# Fitting a helical minibinder to a bacterial ASCH domain protein

This site poses a problem of mixed chemistry. Its helices expose greasy side chains, while the neighboring loops offer charges and backbone groups. A binder has to cover the first without stranding the second away from water or a partner.

The target is a bacterial ASCH domain-containing protein: MLTFNLKKEWFDKIKSGKKTHEYREVKEYWTDKFVKEFFNIDKKKKTYDFEIYKQGMIICLQNERGHYNRPKICFMNGMFPEEKRPRIYAKMKSITITNGLNTDLKIDKAVFDIEFELIKK

The starting binder has 77 residues: MSREELNHEVFNLILDTFDAINEIKDKKIKKRLREKGKKFLSDFIASGLVANYEKKKEFLEKLKEIYKEVQEALAAQ

The two are predicted to dock like this:
């Protein structure tokens, strides 16, 4: 299950249905989680060259709305302490890599773009 | 082959190729093949064709040739 800790603003937008995409910069942490989740490749991390992992993910995902395994997602409101943190559950609909400039992140870098659909708890 | 199966094979072969390059003992050969592999990946990304199924299949076949070159280098040591 993928977990995302969010600022209240973004959590509330997801809860209301106004936000249906989540974005993360293509960095080692998220690349590693998605490599494990989508390709089941823990053994390949012995290369530890992040640029290779990043290029591989770009080649496979960039500008492609894949129908990969659709892991369950948990969005958490990070305003609260962990034991009291409100949670919303979703199912991943698609994942791709795109430029983050015109996303919530507003960065001119490669970002993961995760489309999701809320599920009842 | 589905697009998902193609991407799985591509990603696995990318990692297998660079893992195999890391096993090369001759530092000059290792460096050369690592740079060849990195350029091969970056050129495909720069082409803007990564989402094109037929071009990705062509990429996979060319990557297999690079992998074979790496295996030949390993066999010679």
């Amino acid at each position: 299950m993928l977990t995302f800790n969010l600022k209240k603003e973004w959590f509330d937008k997801i809860k209301s249905g106004k936000k249906t995409h989540e974005y993360r910069e293509v960095k080692e942490y998220w690349t590693d989680k998605f490599v494990k989740e989508f390709f089941n490749i823990d053994k390949k991390k012995k290369t530890y060259d992040f640029e290779i992992y990043k290029q591989g993910m770009i080649i496979c995902l960039q500008n492609e709305r894949g129908h990969y395994n659709r892991p369950k997602i948990c969005f958490m409101n990070g305003m609260f302490p962990e034991e009291k943190r409100p949670r919303i559950y979703a199912k991943m609909k698609s994942i791709t890599i795109t430029n983050g400039l015109n996303t919530d992140l507003k960065i001119d870098k490669a970002v993961f773009d995760i489309e999701f659909e809320l599920i009842k708890k | 082959m589905s697009r998902e199966e193609l991407n799985h094979e591509v990603f696995n072969l990318i990692l297998d190729t660079f893992d195999a390059i890391n096993e090369i003992k001759d530092k000059k050969i290792k460096k050369r093949l690592r740079e060849k592999g990195k350029k091969f990946l970056s050129d495909f990304i720069a082409s803007g064709l990564v989402a094109n199924y037929e071009k990705k299949k062509e990429f996979l076949e060319k990557l297999k040739e690079i992998y074979k070159e790496v295996q030949e280098a390993l066999a010679a040591q």

Every structure and outcome here is computed, and none is measured. Each variant is built on, and compared with, the best design so far.

## H8A, F11N and V50L

In the binder's first helix, His8 touches target Phe39, and Phe11 nestles among target Val35, Phe39, Ile41, Gly56, Met57 and Cys60. Binder Val50, in a loop, meets target Ile59. What happens when all three change?

Prediction: The variant ranks far worse, with no reliable binding pose. A small, polar asparagine probably suits the greasy pocket poorly, though the other swaps may contribute.

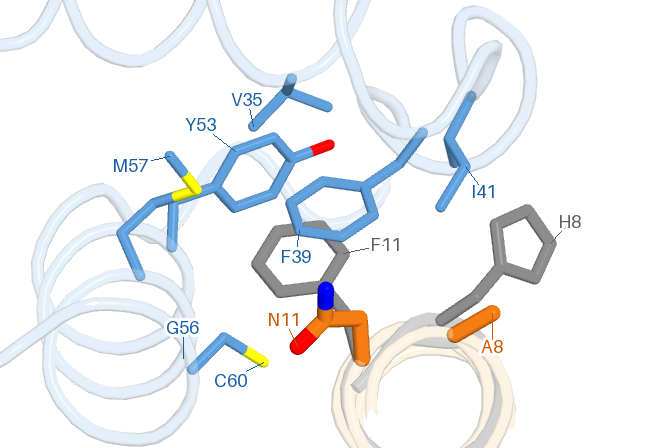
F11N and H8A are overlaid on the earlier pose near target Phe39, Ile41 and Met57, with old side chains gray, new ones orange and target residues blue. Each close-up shows one of several predicted models, with close polar atoms joined by dashes; the text follows the consensus of the predictions, so the two can differ.

## D16Y and N22Y

Binder Asp16 has no lasting partner, and Asn22 grazes target Thr47. How do tyrosines fare here?

Prediction: Computed binding goes down. Tyr22 leans on target Lys46, while Tyr16 finds no steady contact. Binder Asp19 loses its hydrogen bond to the target's Thr47 backbone, which may outweigh the added packing.

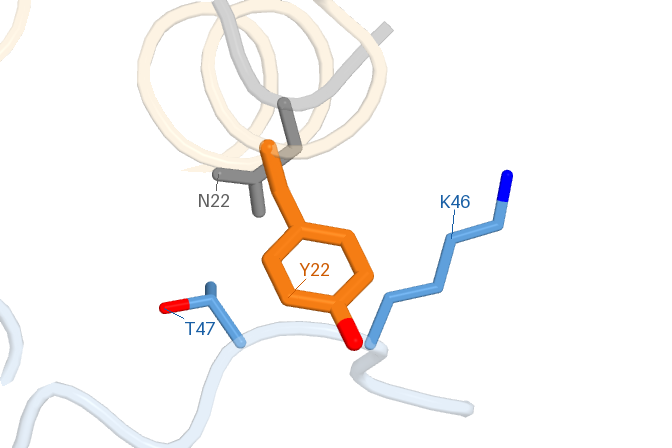
N22Y is shown with target Lys46 and Thr47.

## F11L, D16Y and D19H

Binder Phe11 occupies the pocket, Asp16 is unpartnered, and Asp19 contacts target Lys46 and Thr47. What follows from replacing them?

Prediction: This variant scores far below the starting design and cannot be placed confidently. Leucine is greasy but may underfill the pocket, and removing two acids could also matter.

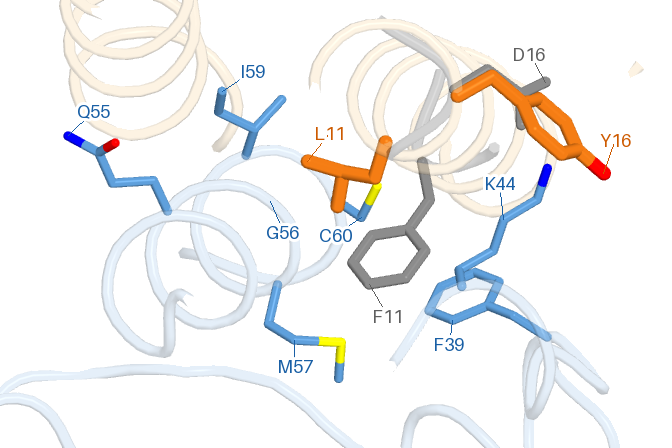
F11L and D16Y are overlaid on the earlier pose, with target Phe39, Lys44 and Met57.

## L15F, F18K and A51R

Binder Leu15 rests against target Ile41 and Tyr53, Phe18 covers target Ile52, and loop residue Ala51 brushes target Gln62, Asn63 and Glu64. What do a ring and two positive charges do?

Prediction: The effect is strongly negative, and no dependable pose emerges. Crowding at position 15 or a charge against target Ile52 could be responsible.

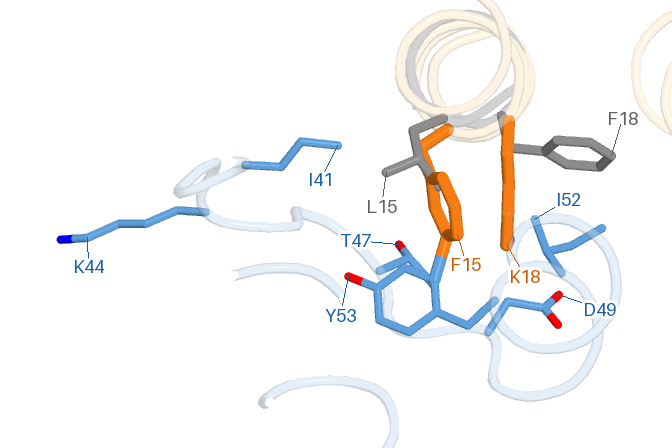
L15F and F18K appear with target Ile41, Ile52 and Tyr53.

## F11L, F18H and F59V

Binder Phe11 sits in the pocket, Phe18 on target Ile52, and Phe59, from the third helix, on target Ile59. How does the complex respond to exchanging these rings?

Prediction: It ranks far worse, with an uncertain pose. Each replacement offers less nonpolar surface, a plausible shared cause.

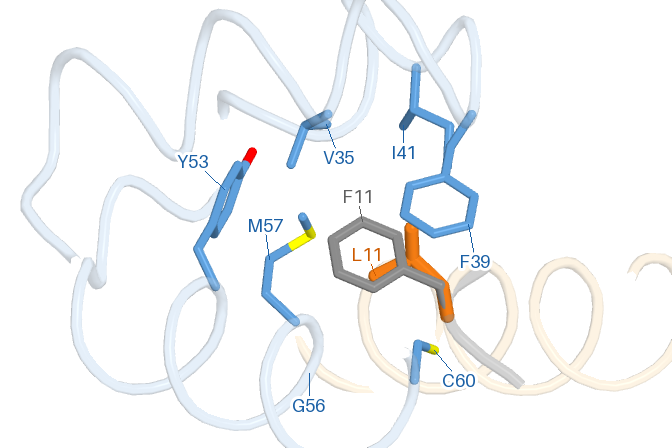
F11L is overlaid on the earlier pose among target Val35, Phe39 and Met57.

## H8D, L41M and A51G

Binder His8 hydrogen-bonds to the target's Phe39 backbone, Leu41 in the second helix lies against target Gln55 and Ile59, and Ala51 skims the target's Gln62 loop. Where does this combination rank?

Prediction: It ranks better and becomes the best design so far. Asp8 hydrogen-bonds to target Asn40, Met41 keeps leucine's partners, and Gly51 makes little contact. Binder Asn12 gains bonds to the backbone of target Asn40 and Asp42, as does binder Lys56 to that of target Cys60. This polar network may explain the gain, but no single swap can be credited.

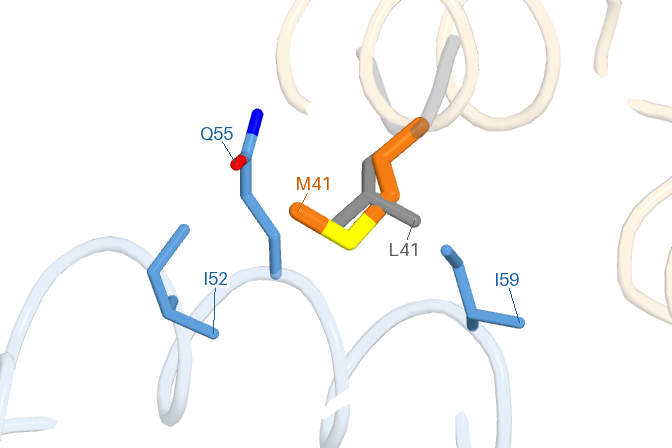
L41M is shown beside target Ile52, Gln55 and Ile59.

## R3Y, E4R and G51R

Binder Arg3 forms a salt bridge with target Glu64, Glu4 lies against target Tyr68, and Gly51 grazes target Gln62 and Glu64. What does rearranging the charges do?

Prediction: Computed binding goes down sharply. Tyr3 meets target Asn63 and Arg65, and Arg51 touches target Glu64, but Arg4 has no regular partner. Losing Arg3's salt bridge and binder Asn7's hydrogen bond to target Tyr68 probably contributes.

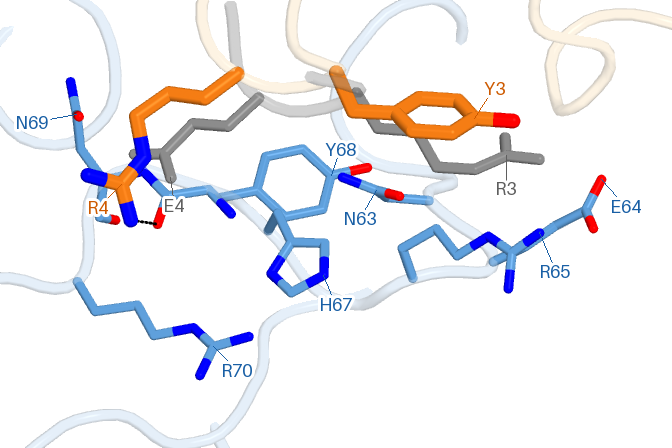
R3Y and E4R are shown with target Asn63, Glu64, Arg65 and Tyr68.

## F11Y, V50I and K56R

Binder Phe11 fills the pocket, Val50 touches target Ile59, and Lys56 bonds to target Glu64 and the backbone of Ile59 and Cys60. What comes of three conservative swaps?

Prediction: The variant scores far below the best design so far. The pose shifts, and Tyr11 retains only target Phe39 and Cys60. Ile50 moves to target Ile58 and Gln62, and Arg56 lacks the salt bridge. Tyrosine's hydroxyl may be hard to bury here.

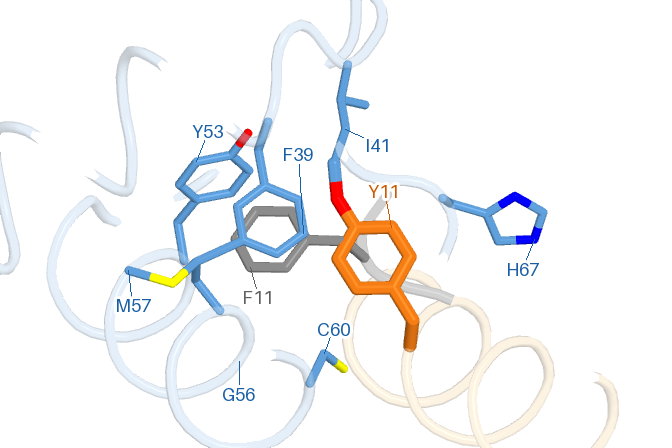
F11Y is shown with target Phe39, Met57 and Cys60.

## D8P, D19Q and E23D

Binder Asp8 hydrogen-bonds to target Asn40, Asp19 now only brushes target Lys46 and Thr47, and Glu23 has no steady partner. What is the effect of changing them?

Prediction: The effect is negative. Pro8 rests on target Phe39 without bonding to Asn40, while Gln19 and Asp23 add little. Proline lacks a backbone NH and may disturb the helix, where binder Asn7 and Asn12 also lose hydrogen bonds.

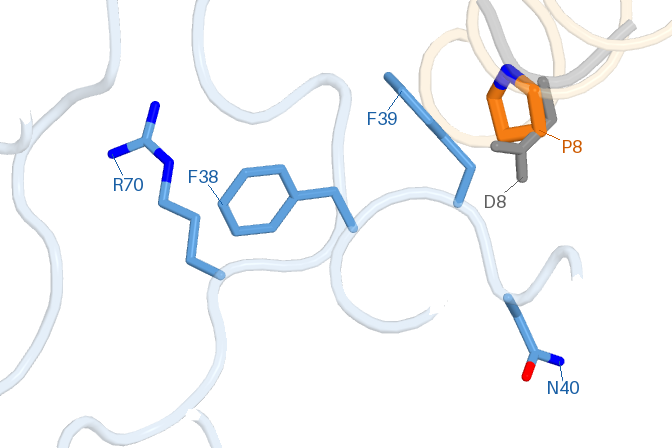
D8P appears beside target Phe39 and Asn40.

## E4K and D19V

Binder Glu4 contacts target Tyr68, and Asp19 lies lightly against target Lys46 and Thr47. How does the design fare without these acids?

Prediction: It ranks worse. Lys4 keeps target Tyr68 and hydrogen-bonds to Asn69, and Val19 meets target Lys45, although binder Lys56 loses its bond to target Cys60. The contacts give no clear explanation, but nearby target lysines may favor an acidic partner.

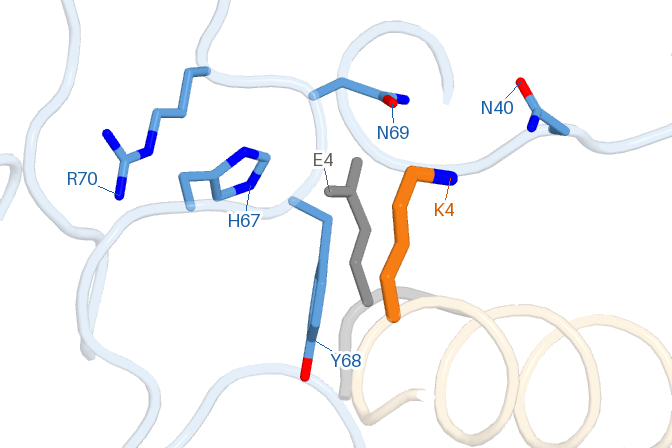
E4K is shown with target Tyr68, Asn69 and Arg70.

## I14V and K56R

Binder Ile14 grazes target Ile52, Gly56 and Ile59, while Lys56 links target Glu64 and the backbone of Ile59 and Cys60. What happens when one shrinks and the other grows?

Prediction: The pair is predicted to destabilize the complex. Val14 brushes only target Ile52. Arg56 keeps the salt bridge and the bond to target Ile59 but misses Cys60, so lysine may fit this backbone more closely.

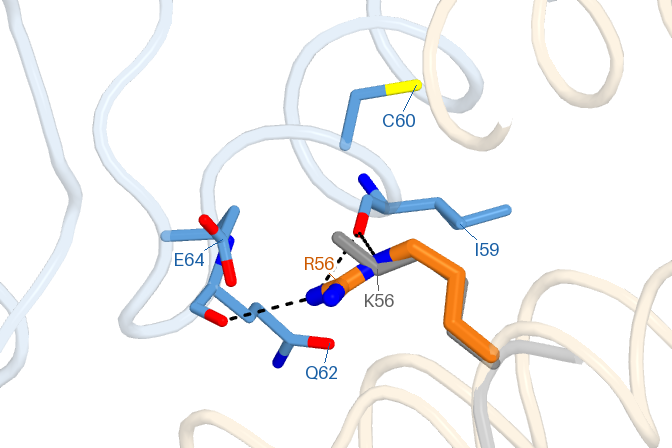
K56R is shown with target Ile59, Cys60 and Glu64, the old binder overlaid on the new pose.

## N12H and L15V

Binder Asn12 bonds to the backbone of target Asn40 and Asp42 and touches Ile41, while Leu15 meets target Ile41 and Tyr53. How do histidine and valine compare?

Prediction: The variant scores above the best design so far and replaces it. His12 rests on target Phe39 and Ile41 and hydrogen-bonds to the Phe39 backbone. Val15 keeps leucine's partners and adds target Lys46. Binder Glu4, Asp19 and Asn22 also gain contacts, though Asp8 loses its bond to the target's Asn40 backbone. Together, the swaps may seat the helix more snugly.

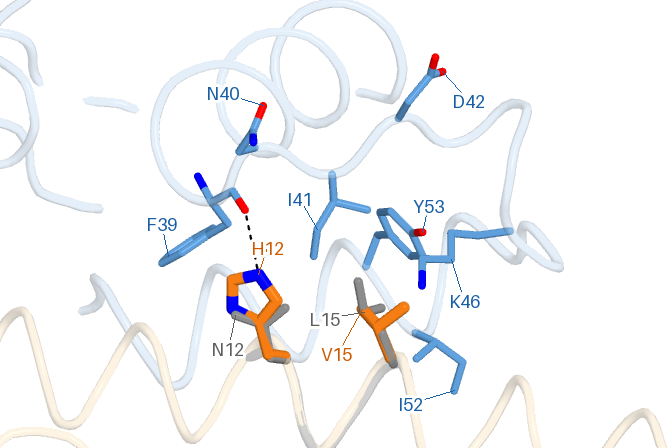
N12H and L15V appear with target Phe39, Ile41, Lys46 and Tyr53.

## F11Y and F18P

Binder Phe11 lies in the pocket, which also includes target Tyr53, and Phe18 covers target Ile52. What do tyrosine and proline bring?

Prediction: Computed binding goes down steeply, leaving no trustworthy pose. A buried hydroxyl and a mid-helix proline are both plausible causes.

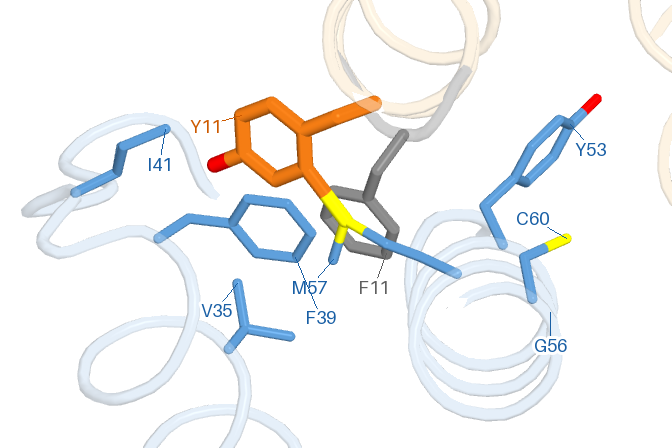
F11Y is shown among target Phe39, Tyr53 and Met57.

## E4I, V10L and F18M

Binder Glu4 touches target Tyr68 and bonds to the His67 backbone, Val10 skims target Ile59 and Cys60, and Phe18 meets target Ile52. How do three nonpolar replacements rank?

Prediction: They rank far worse, and the binder's position is uncertain. Isoleucine cannot make a side-chain hydrogen bond, and methionine lacks a flat ring, but the cause is unresolved.

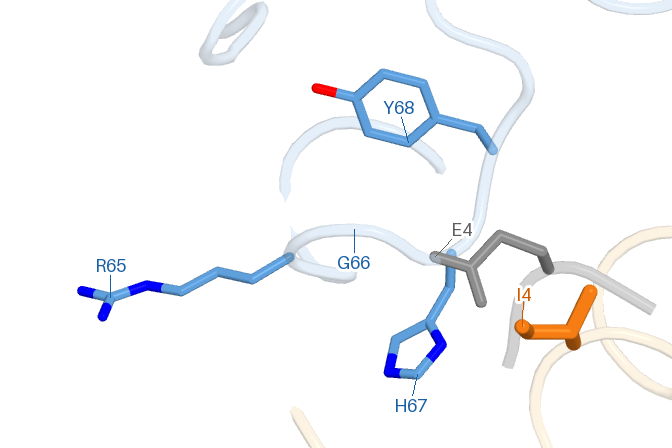
E4I is shown near target His67 and Tyr68.

## E4Q, D8E and K38P

Binder Glu4 contacts target His67 and Tyr68, Asp8 now rests on target Phe39, and Lys38 touches target Ile52 and pairs with Asp49. What results from these swaps?

Prediction: The effect is negative. Gln4 keeps target Tyr68 but loses the His67 bond, and Glu8 stays on target Phe39. Pro38 touches target Ile52 and bonds through its backbone to Gln55, but gives up the salt bridge and may strain the second helix.

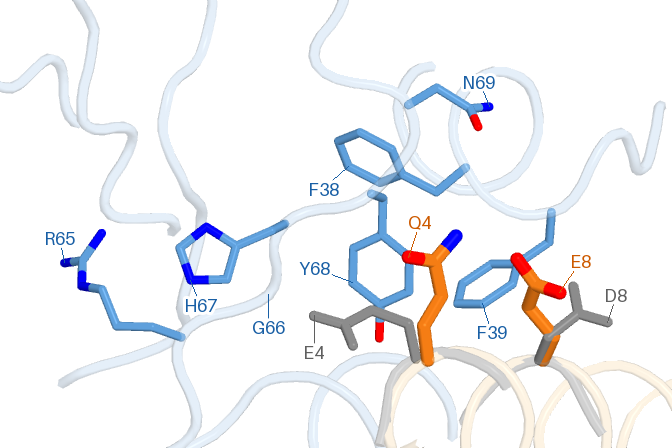
E4Q and D8E appear with target Phe39, His67 and Tyr68.

## N7D, F11I and R34Y

Binder Asn7 hydrogen-bonds to target Tyr68 and the Cys60 backbone, Phe11 fills the pocket, and Arg34 pairs with target Asp49. How does this variant fare?

Prediction: It scores far below the best design so far. Asp7 touches target Cys60 without either hydrogen bond, Ile11 reaches only target Gly56, and Tyr34 trades the salt bridge for a hydrogen bond and packing. The underfilled pocket is a likely contributor.

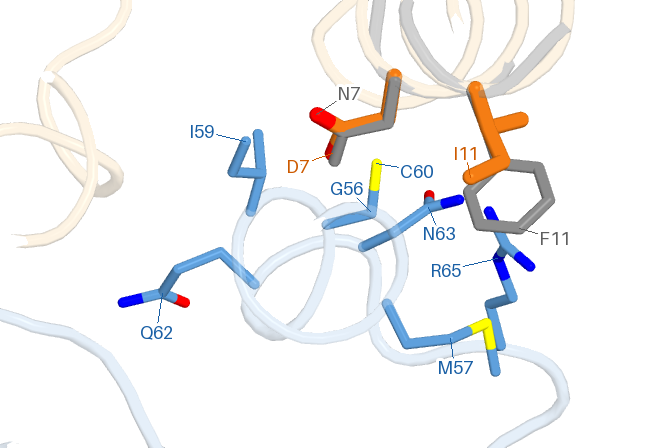
F11I and N7D are shown with target Gly56, Met57 and Cys60, the old binder overlaid on the new pose.

## What this target asks of a binder

The overall best design carries H8D, N12H, L15V, L41M and A51G, and ranks far better than the start, with a confidently predicted interface: MSREELNDEVFHLIVDTFDAINEIKDKKIKKRLREKGKKFMSDFIASGLVGNYEKKKEFLEKLKEIYKEVQEALAAQ

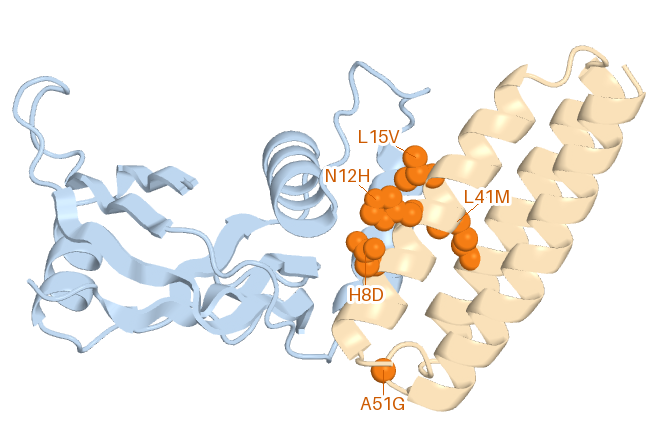
The final complex shows the target in pale blue, the binder in pale orange and the changed side chains as orange spheres.

The predictions favor phenylalanine at binder position 11, in the pocket around target Phe39 and Met57, and at 18, over target Ile52. Every variant replacing either ranks far worse, though always alongside other swaps. Binder His12 and a compact Val15 extend the packing over target Ile41, while nonpolar Met41, Phe44, Ile45, Val50 and Phe59 surround target Ile59.

At the rim, the predictions favor matched polar partners: binder Arg3 and Lys56 for target Glu64, Arg34 and Lys38 for target Asp49, Asp16 and Asp19 for target Lys46, and Glu4 and Asn7 for the target's His67 and Cys60 backbone. They argue against helix prolines, smaller or more polar side chains in the pocket, and trading rim hydrogen bonds or salt bridges for bulk.